User: The target is the electron transfer flavoprotein beta subunit from Gammaproteobacteria.

Target sequence: MTFEQIRAIVTGRMTQWAGIPADAVDYPNNPRGPFDPAGKPIWARLADVPGLSSAPEVGIGPCVRRTGIIMIQLFVPSYKGTLAITKAADALVQHFEFYSDQTGPFECYTASASTIGDDGHGWYQVNLSITYRAY

Starting minibinder sequence: SRKFRRFMSVFRDFQEQVLAELRRTDDVDQVRSKALWMIAQYQQPAQQSKHFSPAEKAEFERQAQELKREIREVVEERHQ

Structure prediction before any mutation:
């Protein structure tokens, strides 16, 4: 499975989650242009962190197994409580944990939320970390 | 549990990839730093998982510490 195929699956899975509006997600190199979070009650940023490859450059073997981490950063306005962001984080954990894609061999495994707190710029942040493997 | 076995399978693949890259890289310290960060990304969700028993979480933690030990050994060999 290629990097482009992984990007497509991860992005597609994120768009299937109905917990926040689609325009409230800041995708990598956002095709909507610069992302403006102003006025949003909740928004997110998505990133993929590819793992280290064990396959040699010559490609010997039946397939290259890629491992990696999906990072989702959630944000709500500072000093407005944590109910919305904790509910969103729980929903995203359920949406991604142990997800299997039907179109290719892509699997998510564990998902967890970690509180980051106030970012110093008016946002309260929670991060999700999701482990995956692609064949 | 089946979910734990699947998670351990992906961690084993990650472990193989880390150790192979540490033996062949031109920048051992950079690869070590990335590997330690990625181990933490497996540890955090495993400890929080509602799908793993306490015994399974403890077994994973042992494997994570063993990988950290293996990384240290390879890095030490590369610096000799």

Model: The structures and binding effects that follow may be plausible, but all are computed, not measured.

User: Binder E21, in helix 1, only grazes target L52 and S53. Is E21L predicted to weaken the interaction?

Model: Yes, the modelled interaction weakens, so the starting design remains the parent sequence. Leucine rests against target L52, but that contact may not make up for losing a charged, easily solvated side chain.

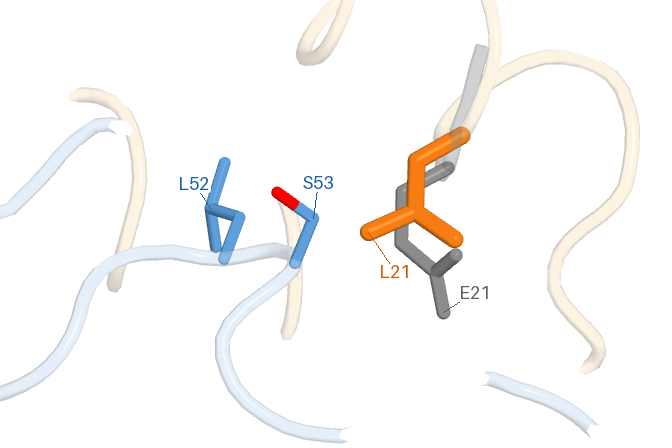
E21L near target L52 and S53, with the old side chain gray, the new one orange and target residues blue. Each close-up shows one of several predicted models, with close polar atoms joined by dashes; the text counts only contacts that most of the models share.

User: Binder F7, in helix 1, lies against target T110. Quick sanity check on F7K: predicted gain, loss, or wash?

Model: Loss. Lysine still touches target T110 and hydrogen-bonds to it and to T131. Those bonds probably fail to repay the cost of putting a charge where a nonpolar group covered the strand.

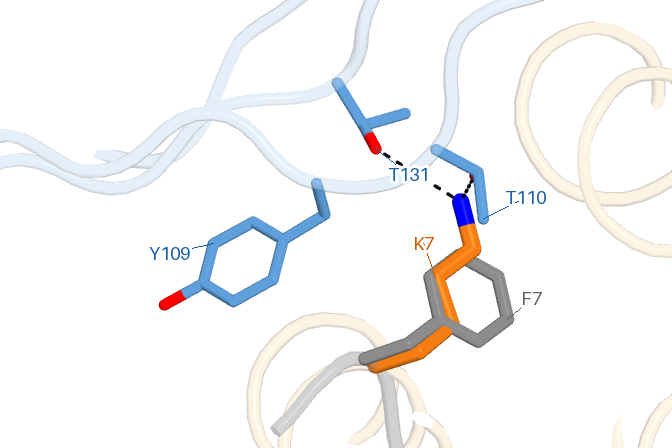
F7K with target Y109, T110 and T131.

User: Binder V10, in helix 1, nestles against target Y109 and R133. In predicted binding, is V10K an improvement or a regression over the parent sequence?

Model: A large regression. The mutant has no reliable modelled placement, so its contacts are unknown. A long, positive side chain plausibly crowds this spot and repels target R133.

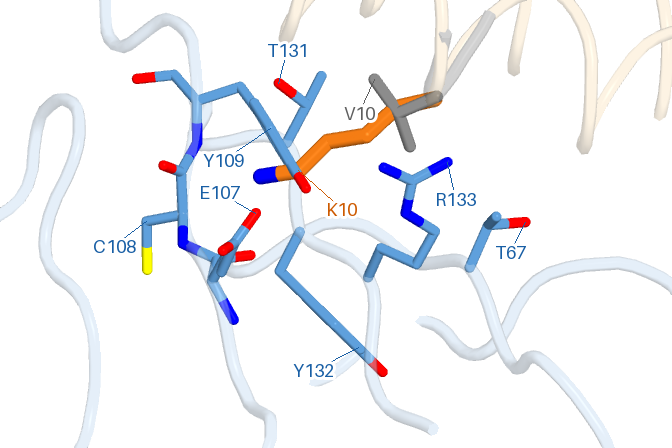
V10K overlaid on the parent's pose, with target residues including Y109, T131 and R133.

User: Binder D13, in helix 1, forms salt bridges with target R65 and R133. Does D13K weaken the computed interaction?

Model: Yes, severely, and the way this mutant would sit on the target is uncertain. Reversing the charge likely turns attraction to those arginines into repulsion.

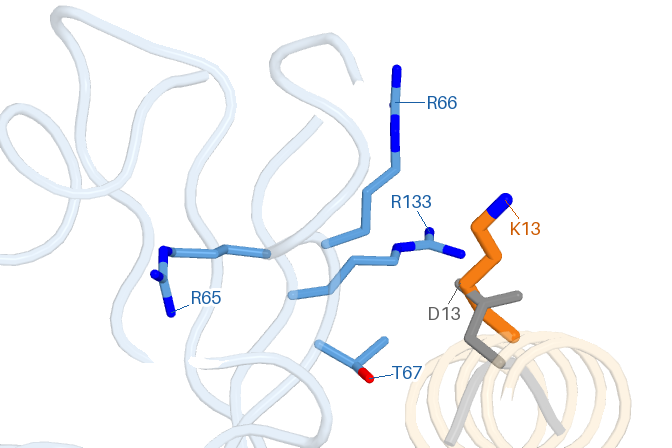
D13K with target R65, R66, T67 and R133.

User: Binder F52, in the loop after helix 2, leans on target F98 and T110. Is F52L a predicted gain, loss, or wash?

Model: Loss. Leucine keeps no consistent contact with the target, which suggests that the reach and broad face of the ring matter here.

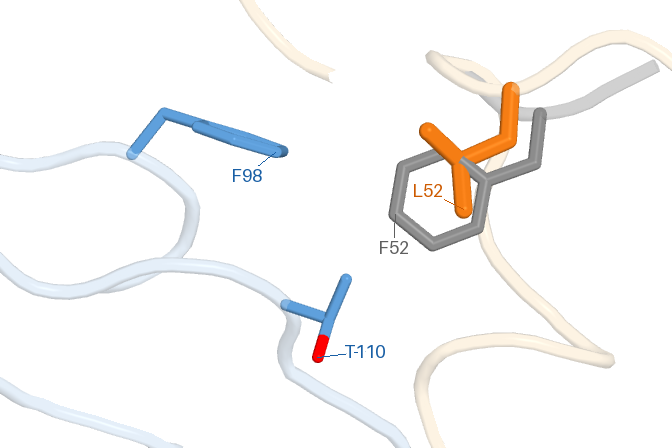
F52L with target F98 and T110.

User: Binder V18, in helix 1, touches target L52. Does V18A improve or regress predicted binding?

Model: It improves it, and this mutant becomes the parent sequence. Alanine only brushes target L52, but binder V31 now meets that leucine and binder W37 meets target I69. Trimming the side chain may let helix 2 settle more snugly.

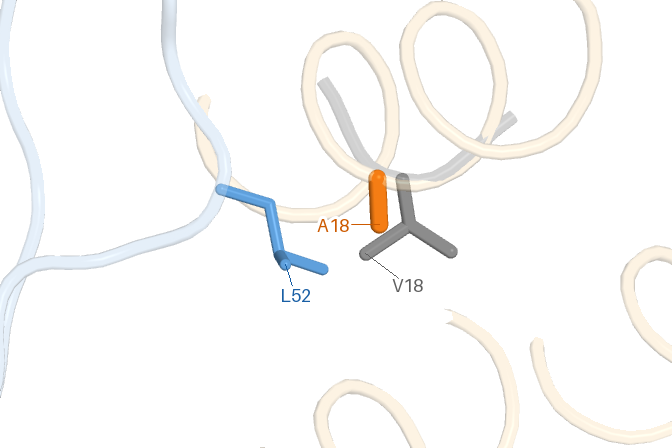
V18A beside target L52.

User: Back at binder F52, whose ring contacts target F98 and T110, is F52V expected to weaken the interaction?

Model: Yes, it comes out weaker. Valine, like leucine, finds no lasting contact, probably because it is too short. Elsewhere, binder F14, K34 and W37 pick up contacts along target P50 to L52, while binder E21 and V31 leave target L52 and binder E16 loses a salt bridge to target R65.

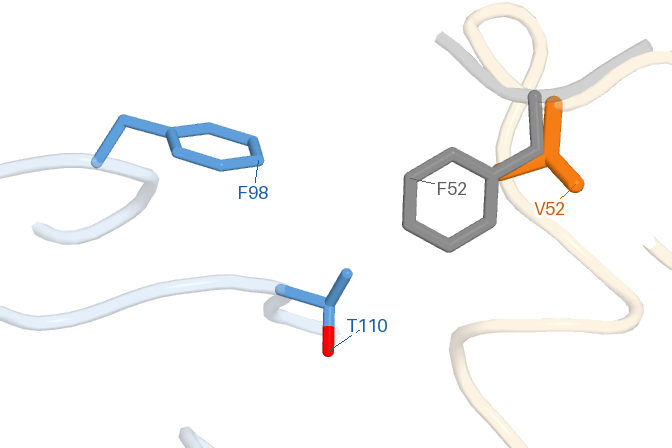
F52V with target F98 and T110.

User: Binder Y42, in helix 2, sits against target T131. What is the prediction for Y42F: gain, loss, or wash?

Model: Loss. The ring still meets target T131, so the contacts don't explain the result. The hydroxyl appears to contribute, though no hydrogen bond from it to the target is evident.

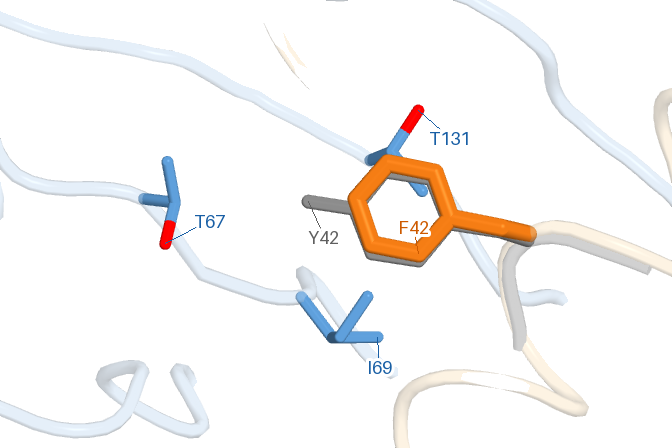
Y42F with target T67, I69 and T131.

User: Binder K34, in helix 2, hydrogen-bonds to the backbone of target P50 and lies along L52. Is K34N a predicted improvement or regression?

Model: A major regression. Asparagine loses the hydrogen bond and hardly reaches target L52. Binder E21 and V31 also leave that leucine, although binder V10 gains target T67. Lysine likely suits this spot because its long stem covers the leucine while its amine reaches the backbone.

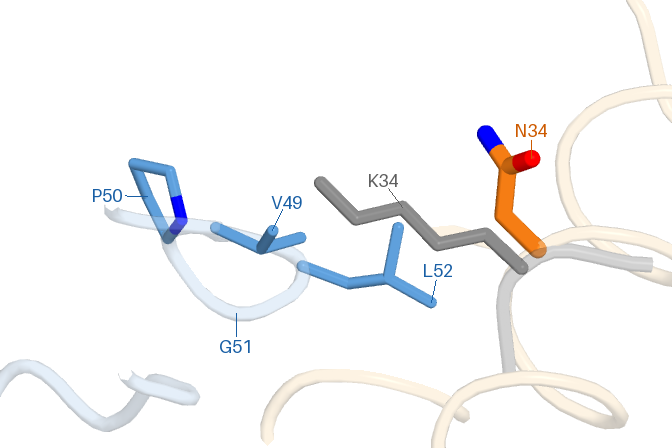
K34N with target V49, P50, G51 and L52.

User: Returning to binder F7 and its contact with target T110, does F7L weaken the modelled interaction?

Model: No, it tightens, and F7L joins V18A in the parent sequence. Leucine keeps the contact with target T110, while binder E16 loses its salt bridge to target R65 and binder V31 leaves target L52. The contacts don't account for the gain, but together with F7K it suggests a preference for a moderately sized nonpolar group.

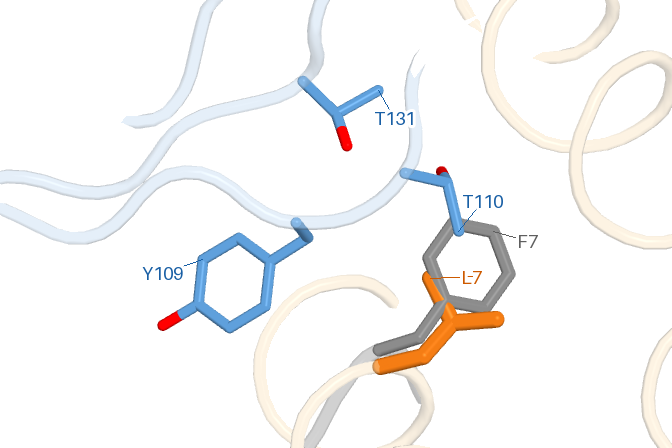
F7L with target Y109, T110 and T131.

User: In this parent sequence, binder F52 still rests on target F98 and T110. Is F52L now a predicted gain, loss, or wash?

Model: A heavy loss. Leucine again fails to hold on to the target. Every replacement so far points to a need for the large ring, though the contacts don't show why the penalty is greater in this background.

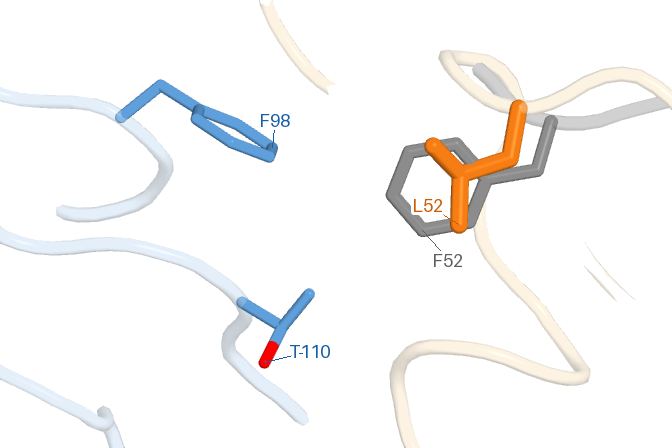
F52L in the V18A and F7L background, with target F98 and T110.

User: Binder S9, in helix 1, hydrogen-bonds to target R133, including through the backbone. For computed binding, is S9E an improvement or a regression?

Model: A regression. Glutamate trades those bonds for a salt bridge to target R133, and binder R6 pairs with target E107. Since binder D13 already offers that arginine a negative charge, serine's short-range bonds may be worth more than another acid.

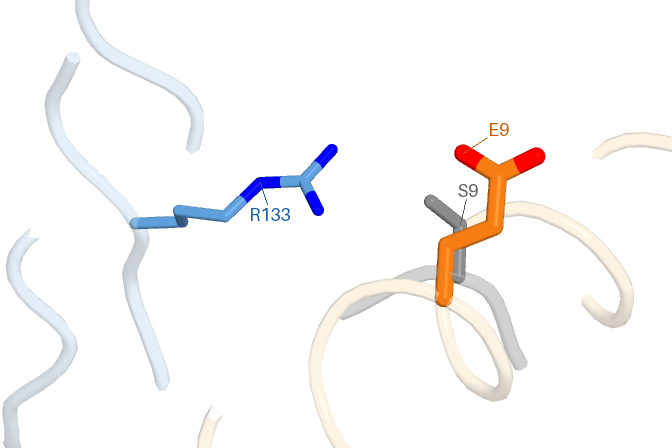
S9E beside target R133.

User: Does Y42Q, replacing the binder tyrosine that lies against target T131, weaken the predicted interaction?

Model: Yes, greatly. Glutamine still touches target T131, and the salt bridge from binder R6 to target E107 appears here too. With phenylalanine also falling short, the position seems to need both the ring and its hydroxyl.

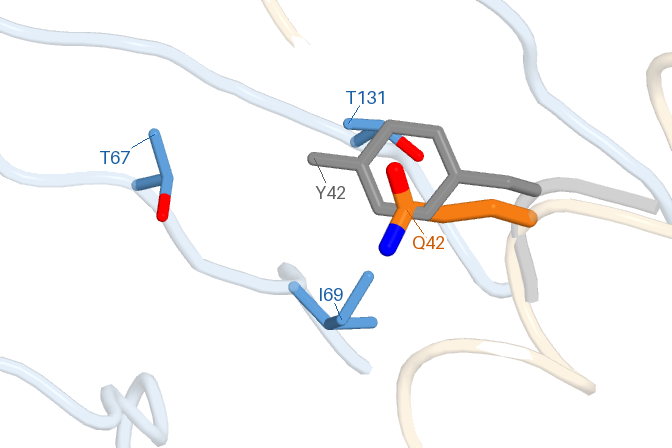
Y42Q with target T67, I69 and T131.

User: Binder K3, near the start of helix 1, lies against target F98. Quick check on K3Q: expected gain, loss, or wash?

Model: Loss. Glutamine keeps that contact, and binder R6 again pairs with target E107. Lysine's long stem or positive charge may suit the aromatic ring better, but the contacts alone don't settle it.

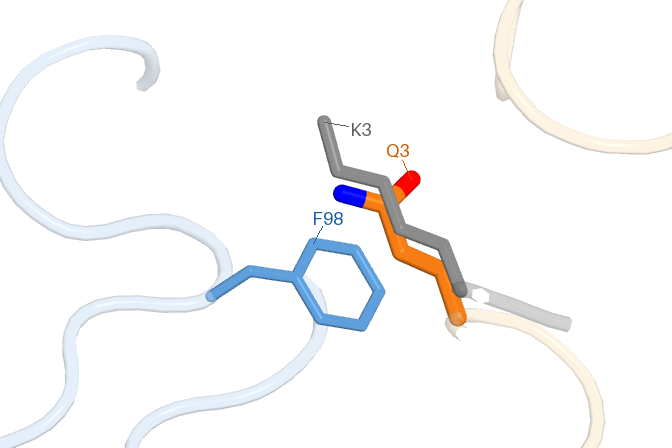
K3Q beside target F98.

User: Binder P45, in helix 2, touches target T110, A111 and S112. Is P45S predicted to be an improvement or a regression?

Model: An improvement, so P45S enters the parent sequence. Serine keeps those contacts and adds a hydrogen bond to target T110. Binder Q44 now bonds to target S112 and binder V31 returns to target L52, while binder F14 leaves target T67. A small hydroxyl probably suits this polar strand, and removing proline may also relax the helix.

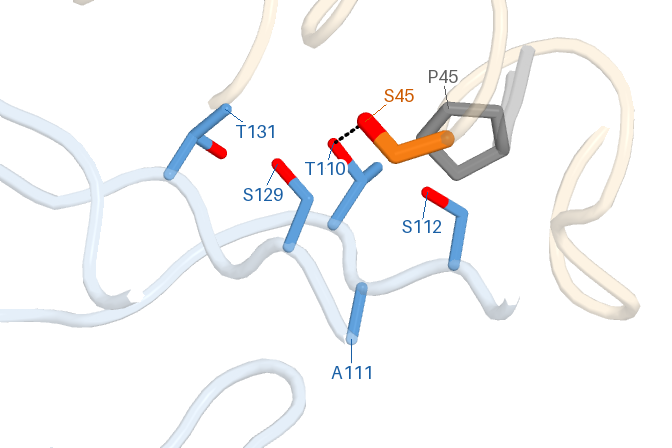
P45S with target T110, A111, S112, S129 and T131.

User: Binder H51, in the loop, hydrogen-bonds to target E97 and touches F98. Does H51F weaken the interaction in the predictions?

Model: No, it is essentially unaffected, and the parent sequence keeps histidine. Phenylalanine lies against target E97 and F98 without the hydrogen bond, so extra nonpolar contact may offset the lost polar one.

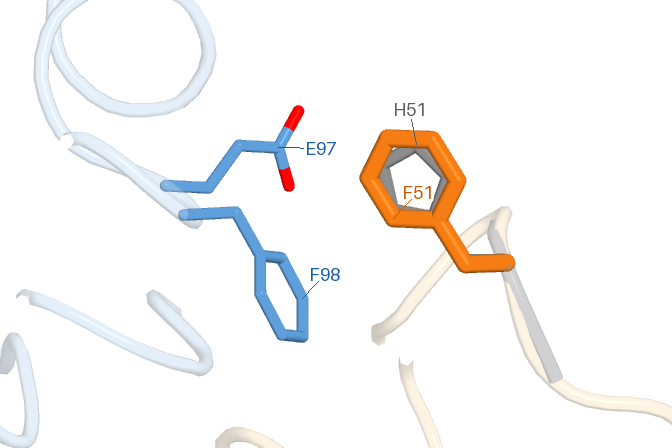
H51F with target E97 and F98.

User: Binder F4, in helix 1, has no persistent contact with the target. Is F4A a computed gain, loss, or wash?

Model: Loss. Alanine makes no stable contact either, but other residues shift. Binder S9 loses its backbone hydrogen bond to target R133, and binder L7 gains target T131. Binder S45 moves its hydrogen bond from target T110 to S112 and leaves A111. The phenylalanine may support the binder's own fold, and so position the residues that do make contact.

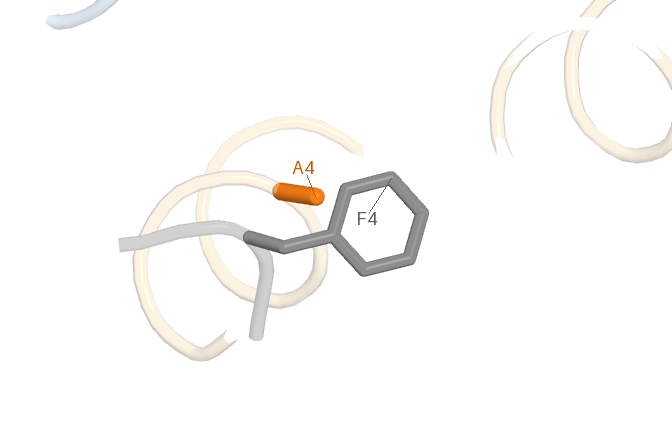
F4A, with no target residue near enough to be drawn.

User: Binder S49, in the loop, just skims target T110. In predicted binding, is S49T an improvement or a regression?

Model: Neither; it performs on par and is not carried forward. Threonine presses against target T110 and hydrogen-bonds to E97, while binder F14, E21 and H51 gain contacts. However, binder V31, K34 and W37 lose contacts with target L52, P50 and V49, respectively, so the changes may cancel.

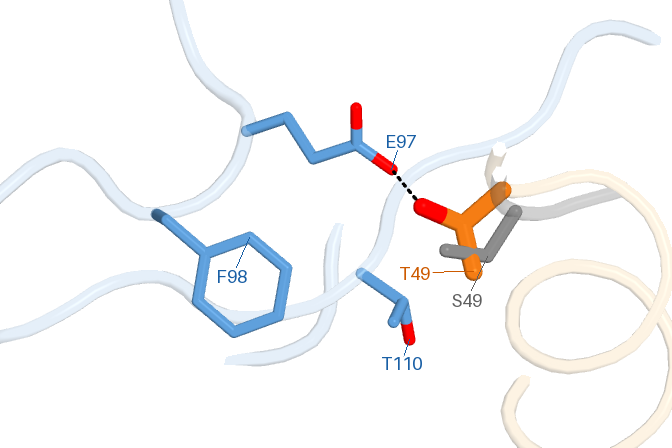
S49T with target E97, F98 and T110.

User: At binder K3, which rests against target F98, is K3V expected to weaken the interaction?

Model: Yes, it weakens it. Valine still touches target F98, as glutamine does. Both are shorter than lysine and uncharged, so either length or charge could be what is missing.

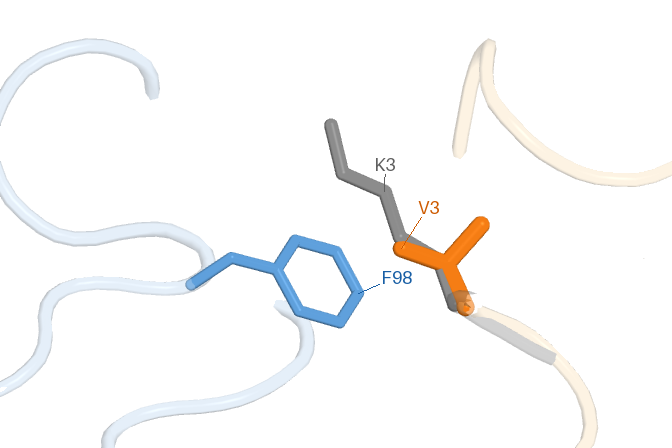
K3V beside target F98.

User: Which design comes out best overall?

Model: The one combining F7L, V18A and P45S. Its predicted binding is far better than that of the starting design, and its interface is modelled with confidence.

Final sequence: SRKFRRLMSVFRDFQEQALAELRRTDDVDQVRSKALWMIAQYQQSAQQSKHFSPAEKAEFERQAQELKREIREVVEERHQ

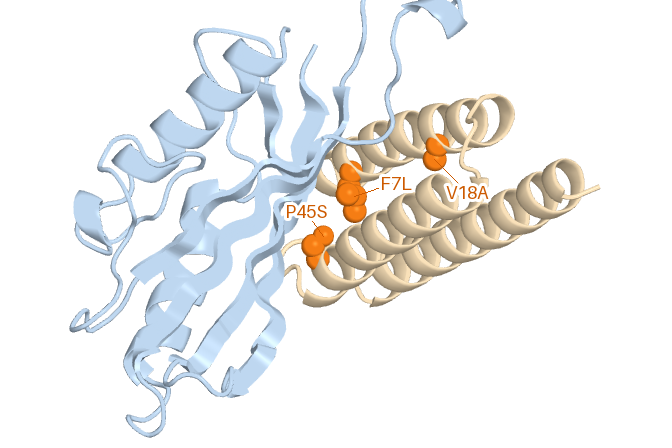
The whole final complex, with the target pale blue, the binder pale orange and the side chains that differ from the start as orange spheres.

User: What does this target want from a binder?

Model: On binder helix 1, the predictions favor an acid at 13 facing target R65 and R133, a compact nonpolar residue at 10 against target Y109, and serine at 9 bonding to target R133. They prefer leucine at 7 over target T110, lysine at 3 by target F98 and a small alanine at 18.

On helix 2, they favor lysine at 34 reaching target P50 and L52, tyrosine at 42 against target T131, and serine at 45 on the strand from target T110 to S112. Binder Q17, W37, M38 and Q41 also carry the modelled interface, though no substitution tests them. In the binder's loop, phenylalanine is preferred at 52, while 49 and 51 tolerate the similarly sized replacements tried.

The predictions argue against positive charge at binder 7, 10 or 13, an acid at 9, leucine at 21, and smaller side chains at 3, 34, 42 or 52. They also favor keeping binder F4, even though it makes no lasting contact with the target.